Redesigning a minibinder against a Trueperaceae ASCH domain protein

The binder covered a patch of the ASCH domain-containing protein from a Trueperaceae bacterium where a helix lay beside a small β-sheet. Nonpolar side chains lined the patch, aspartates dotted its rim, and one strand offered an open edge for backbone hydrogen bonds. All structures and binding outcomes described here were computed, and none was measured.

Target sequence: MDARPLIERFVAAALADTPIDVAGRTLHTWDEGDAPAHATSRLGRILAGDQRASALPLAVLRADGNDVPAEGDLLVVGDGHDRPRAVVEVIEQRVVPFDLVDELFAADCGEGDLSLRQWRETHHAAFERQARRAGAVDPRLPVVTIRFRLVYPRLLGA

Starting binder, 86 residues: SRRERKYRLLMRFVYNVLFFVIYKIIEERAKEKGEKKSEEEIEKETTKIVKKIIKKYEERQKAKGKAGSTTVDMKEVFEIFDKEMQ

At the start, the binder's first helix laid Leu9, Leu10 and Phe13 on the sheet region, around the target's Leu27, Val76 and Pro84. The binder's short strand paired with the sheet edge, and the beginning of its third helix met the target loop carrying Val22 and Ala23. Each design below was made from the template, meaning the best binder so far, and compared with it. All substitutions were in the binder.

Design 1. Thr71Arg with Met74Phe was expected to hurt binding badly. Thr71, in the binder's strand, had rested on the target's His28. Met74 had fitted against the target's Val22, Ala23 and Leu27 while hydrogen bonding to Arg25 through the backbone. The variant could not be placed reliably on the target. A rigid ring or a long charged side chain may have disturbed the strand pairing, but the two effects could not be separated.

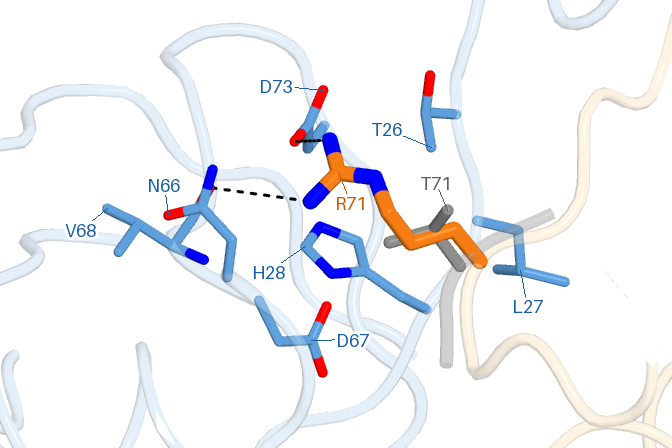
Thr71Arg near the target's Thr26, Leu27 and His28, with the old side chain gray, the new one orange and target residues blue. Only one of the repeated predictions is pictured each time, with dashes for its possible hydrogen bonds; the text follows the consensus of the predictions, so the two can differ.

Design 2. With Arg12Glu and Asn16Ile, both in the first helix, predicted affinity rose. Ile16 kept the contact with the target's Ile7 and also reached Val11, a sensible match of nonpolar side chains. Glu12 still lay on the target's Pro84 but lacked the arginine's hydrogen bond to the Asp82 backbone. The salt bridge to that aspartate passed from the binder's Arg8 to Arg5. Better packing at position 16 was a plausible cause, though untested alone. This design became the template.

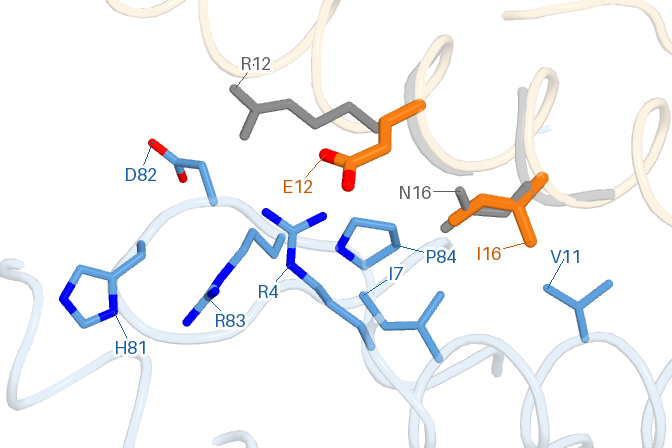
Arg12Glu and Asn16Ile with the target's Ile7, Val11, Asp82 and Pro84.

Design 3. The combination of Lys6His, Leu9Tyr, Val21Leu and Lys75Leu was far inferior by the score, and gave no trustworthy complex. Leu9 had nestled among the target's Thr29, Val76, Gly78, Arg83 and Pro84, where tyrosine was possibly too large. However, Lys6 had also touched the target's Thr29 and Asp31, and Lys75 had bonded to Ala23 through the backbone. Only the binder's Val21 had lacked a steady partner.

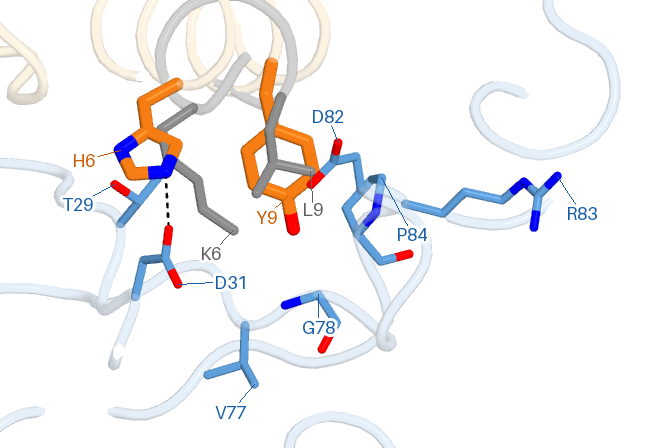
Leu9Tyr and Lys6His beside the target's Thr29, Asp31, Gly78 and Pro84.

Design 4. Ile16Thr and Lys75Gln together were predicted to be very harmful. Yet Thr16 still met the target's Ile7 and Val11 and added Glu8, while Gln75 kept the backbone bond to the target's Ala23. A smaller, more polar residue may have covered the nonpolar helix face less well, but the contacts did not account for so large a loss.

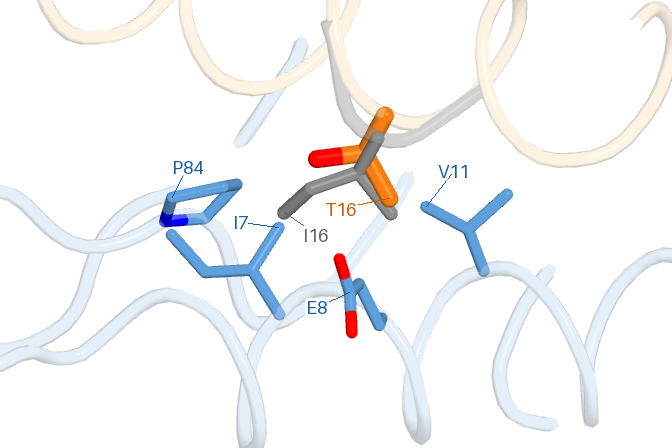
Ile16Thr facing the target's Ile7, Glu8 and Val11.

Design 5. Arg3Met with Phe20Leu left predicted affinity about where it was, and the template stood. Met3 lay against the target's Asp64 as the arginine had. Leu20 kept the ring's contact with the target's Ala12 and added Leu15. Neither the charge at position 3 nor the ring at position 20 seemed essential.

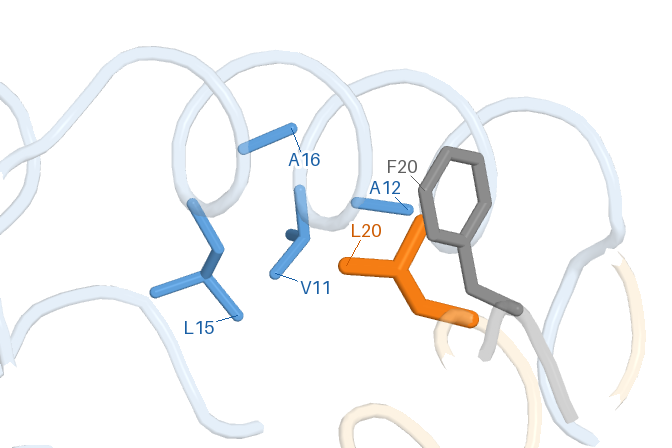
Phe20Leu alongside the target's Val11, Ala12 and Leu15.

Design 6. Predicted affinity fell steeply with Arg2Glu and Phe13Lys, and no convincing binding mode remained. Arg2 had formed a salt bridge with the target's Asp31, which glutamate would tend to repel. Phe13 had covered the target's Leu27, Val76, Pro84 and Val87, a greasy surface poorly suited to a charged amine. Either substitution could have been enough.

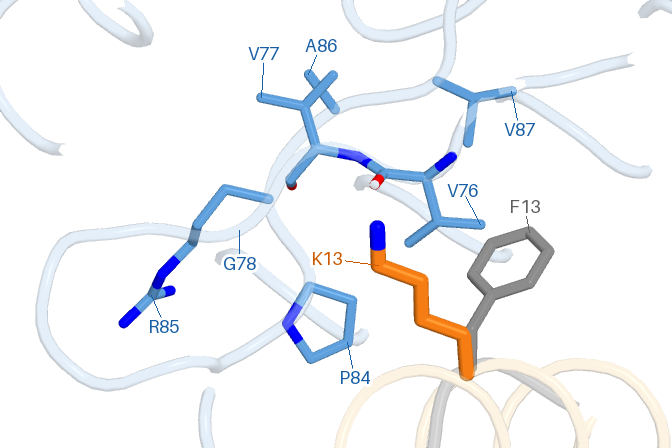
Phe13Lys, with the variant superimposed on the earlier design's pose, near the target's Val76, Pro84 and Val87.

Design 7. Leu10Asn paired with Lys75Trp was expected to hurt severely. Leu10 had sat on the target's Leu27, His28, Thr29 and Val76, and an amide there would probably be shielded from water without good partners. Tryptophan added bulk where the binder's backbone met the target's Ala23. The complex was too uncertain to show which mattered.

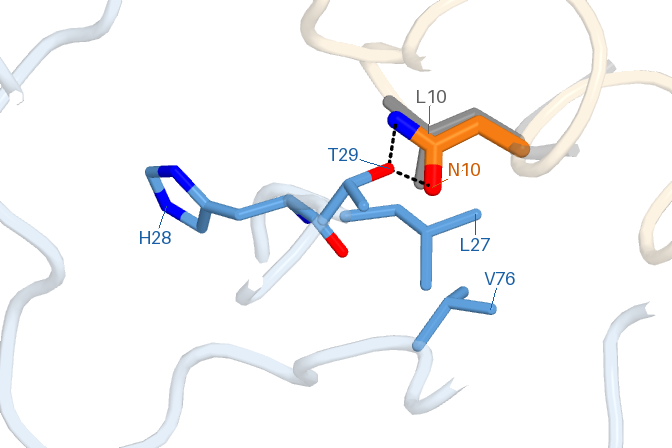
Leu10Asn over the target's Leu27, His28, Thr29 and Val76.

Design 8. Lys6Thr, Glu12Asp, Val17Tyr and Phe78His were predicted to be harmless as a set, but brought no gain and were dropped. Thr6 kept the target's Thr29 and lost Asp31. Asp12 stayed on the target's Pro84, and His78 on its Ala23. Tyr17 settled against the target's Val22, which the valine had only grazed. These positions appeared fairly tolerant, although small gains and losses may have cancelled.

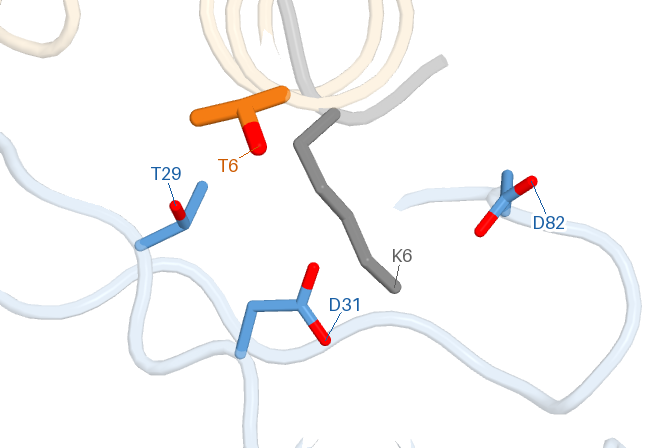
Lys6Thr near the target's Thr29 and Asp31.

Design 9. Leu9Glu, Glu12Asn, Val72Ile and Phe78Val made a binder far inferior by the score, with no dependable placement. Glu9 was the likeliest cause, since it put a carboxylate where leucine had met the target's Val76 and Pro84, close to Asp82. The other substitutions altered side chains that had touched the target's Pro84, Leu27 and Ala23, respectively, and could also have contributed.

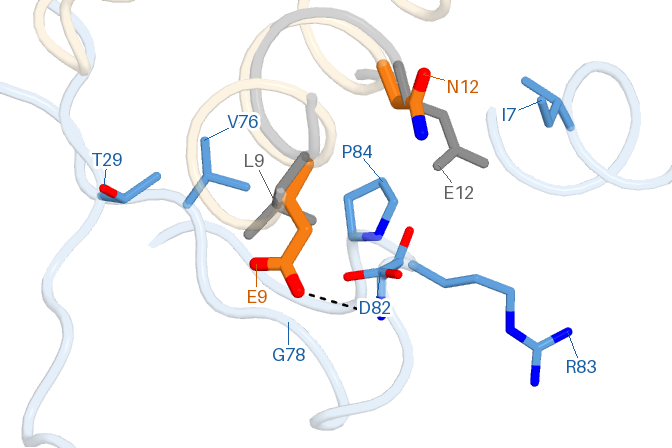
Leu9Glu and Glu12Asn with the target's Val76, Gly78, Asp82 and Pro84.

Design 10. Arg2Ser, Arg5Lys, Leu9Met and Leu10Pro were together expected to hurt a great deal, and the binder again found no reliable position. Proline lacks the amide hydrogen needed within a helix, so Pro10 may have distorted the segment lying on the target's Leu27 and Val76. Ser2 also could not replace the salt bridge to the target's Asp31. The milder substitutions at positions 5 and 9 could not be judged in this company.

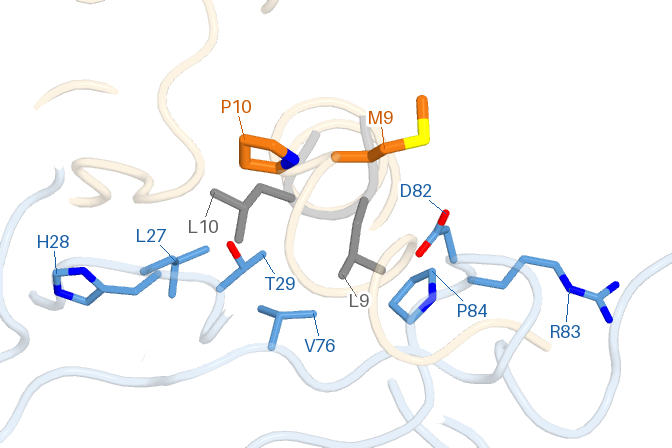
Leu9Met and Leu10Pro, with the variant overlaid on the earlier design's pose, near the target's Leu27, Thr29, Val76 and Pro84.

Design 11. For Leu9Asn, Thr71Arg, Met74Leu and Phe78Val, predicted affinity fell sharply and the modelled complex was unreliable. Asn9 made the contact with the target's Val76 and Pro84 polar, while the others changed the binder's packing on His28, Leu27 and the Ala23 loop of the target. Because Thr71Arg accompanied both replacements of Met74, here and in design 1, the need for methionine remained unproven.

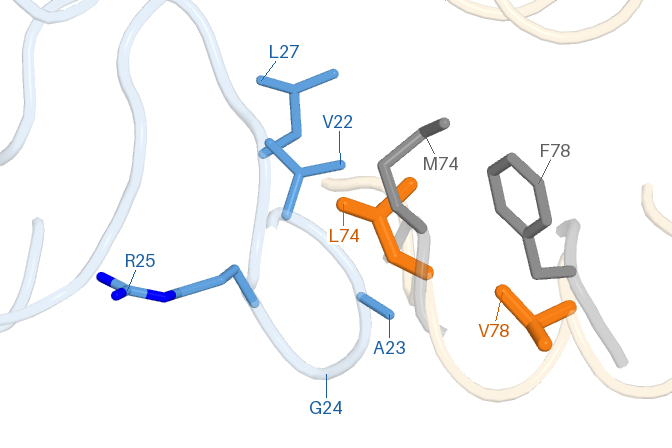
Met74Leu and Phe78Val by the target's Val22, Ala23, Arg25 and Leu27.

Design 12. Lys6Asn, Leu10Ile, Arg29Phe and Asp82Ala were collectively predicted to be helpful. Asn6 kept the contacts with the target's Thr29 and Asp31 and added a hydrogen bond to the latter. Ile10 stayed on the target's Leu27, His28 and Thr29 but left Val76. Phe29 reached the target's Leu6 and Phe10, where the arginine had held nothing steadily, and the binder's position 82 remained without a steady contact. Elsewhere, the binder's Phe13 gained the target's Ile20 and its Phe20 gained Asp17 and Thr18, while its Ile16 lost Ile7 and Val11. This suggested a shift in how the helix sat. The new nonpolar packing and hydrogen bond were both plausible contributors, and all four substitutions entered the template.

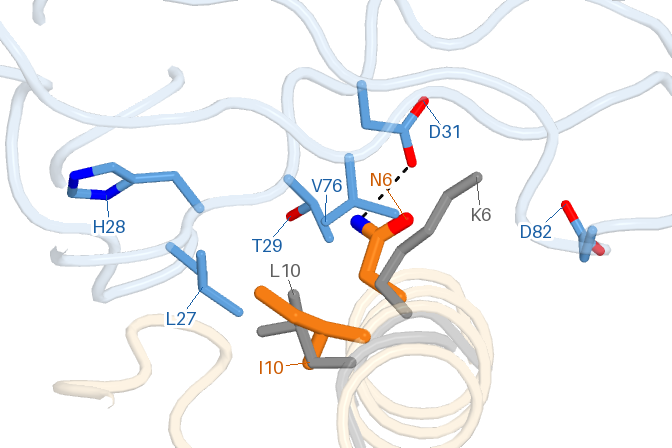
Leu10Ile and Lys6Asn with the target's Leu27, His28, Thr29 and Asp31.

Design 13. Val14Asn with Glu32Tyr was predicted to be strongly harmful. Tyr32 retained the glutamate's contact with the target's Phe10 and added Leu6, and Asn14, like the valine, only brushed the target's Leu27. The binder's Phe78 came away from the target's Ala23. These modest changes did not explain the result, though asparagine may have destabilized the binder's own helix.

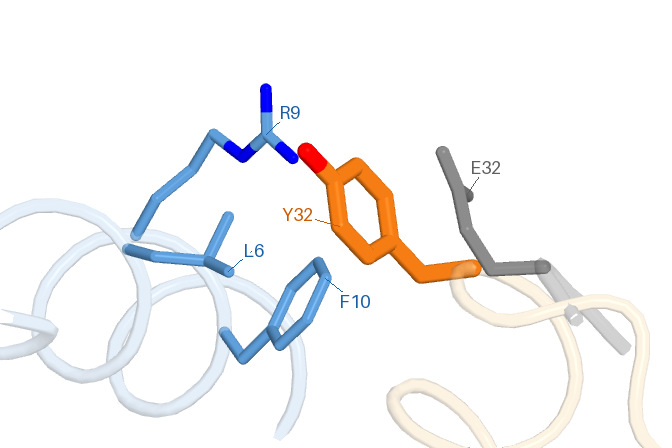
Glu32Tyr, with the old binder superimposed on the new pose, beside the target's Leu6, Arg9 and Phe10.

Design 14. Glu12Arg and Gln86Asn were neither superior nor inferior by the score, so the template was unchanged. Arg12 traded the contact with the target's Pro84 for packing and a backbone hydrogen bond at Asp82, whose salt bridge returned from the binder's Arg5 to Arg8. Asn86 lay on the target's Arg4 as glutamine had. Tolerance of this reversal hinted that the gain in design 2 owed more to Ile16, although the template had since changed.

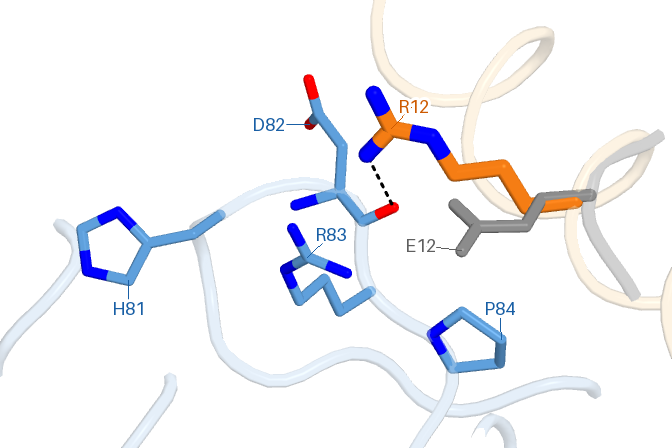
Glu12Arg near the target's Asp82, Arg83 and Pro84.

Design 15. Thr70Tyr with Phe78Ile was expected neither to help nor to hurt, and was not kept. The loop residue Thr70 had hydrogen bonded to the target's Asn66, and tyrosine engaged that residue more fully while also bonding to Asp64. Ile78 held the target's Ala23 but lost Leu15. The added polar bonds may have been worth little so near solvent, or been offset by lost packing.

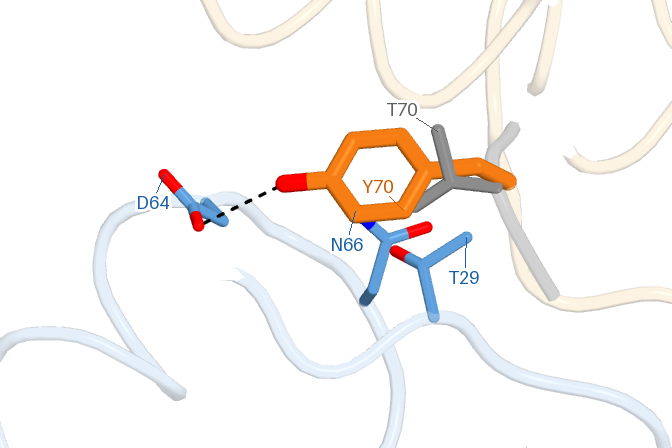
Thr70Tyr next to the target's Asp64 and Asn66.

Design 16. Predicted affinity fell a long way with Leu9Pro and Phe81Tyr. Pro9 touched only the target's Asp82, giving up the leucine's seat among Val76, Gly78, Arg83 and Pro84, and probably strained the helix. Tyr81 lost the phenylalanine's hold on the target's Val11, and the salt bridge from the binder's Arg5 to the target's Asp82 disappeared. Both substitutions removed nonpolar packing, so neither could take the blame alone.

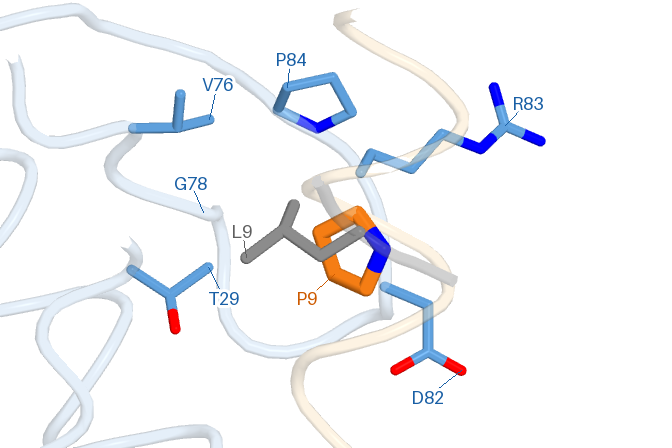
Leu9Pro with the target's Val76, Gly78, Asp82 and Pro84.

The best binder was design 12, carrying Lys6Asn, Leu10Ile, Arg12Glu, Asn16Ile, Arg29Phe and Asp82Ala. It was far superior to the start by the score, and its interface was predicted with confidence.

Final sequence: SRRERNYRLIMEFVYIVLFFVIYKIIEEFAKEKGEKKSEEEIEKETTKIVKKIIKKYEERQKAKGKAGSTTVDMKEVFEIFAKEMQ

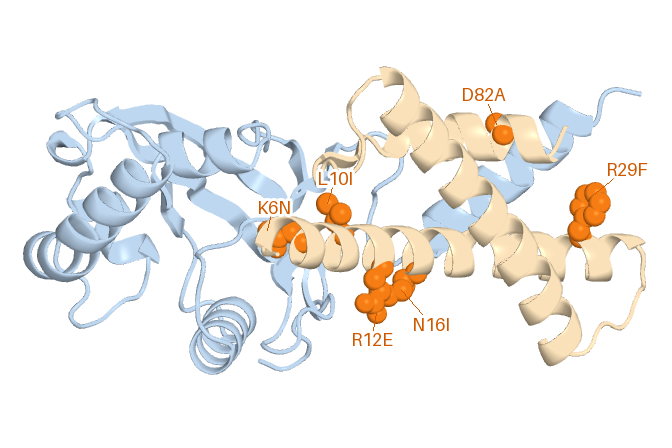
The whole final complex, with the target pale blue, the binder pale orange and side chains that differ from the start as orange spheres.

Since substitutions always came in groups, the preferences at single positions remained inferences. The predictions favored a nonpolar core over the target's Leu27, Val76 and Pro84, supplied by the binder's Leu9, leucine or isoleucine at 10, and Phe13. They favored keeping the backbone bonds from binder positions 72, 74 and 75 to the target's Leu27, Arg25 and Ala23, with Thr71, Met74 and Lys75 left in place. On the target helix bearing Leu6, Ile7, Phe10 and Val11, they favored hydrophobic cover from the binder's Ile25, Phe29, Phe81 and Met85. Ile16 was also worth keeping, despite losing its contacts there.

At the acidic rim, the favored binder had Arg2 and Asn6 facing the target's Asp31, Arg5 facing Asp82, and Lys24 facing Asp17. Binder positions 3, 12, 17, 20, 70, 78 and 86 each accepted an alternative with little predicted change. The things to avoid, by these predictions, were charged or polar side chains in the core, proline in the first helix, and probably an acidic residue opposite the target's Asp31.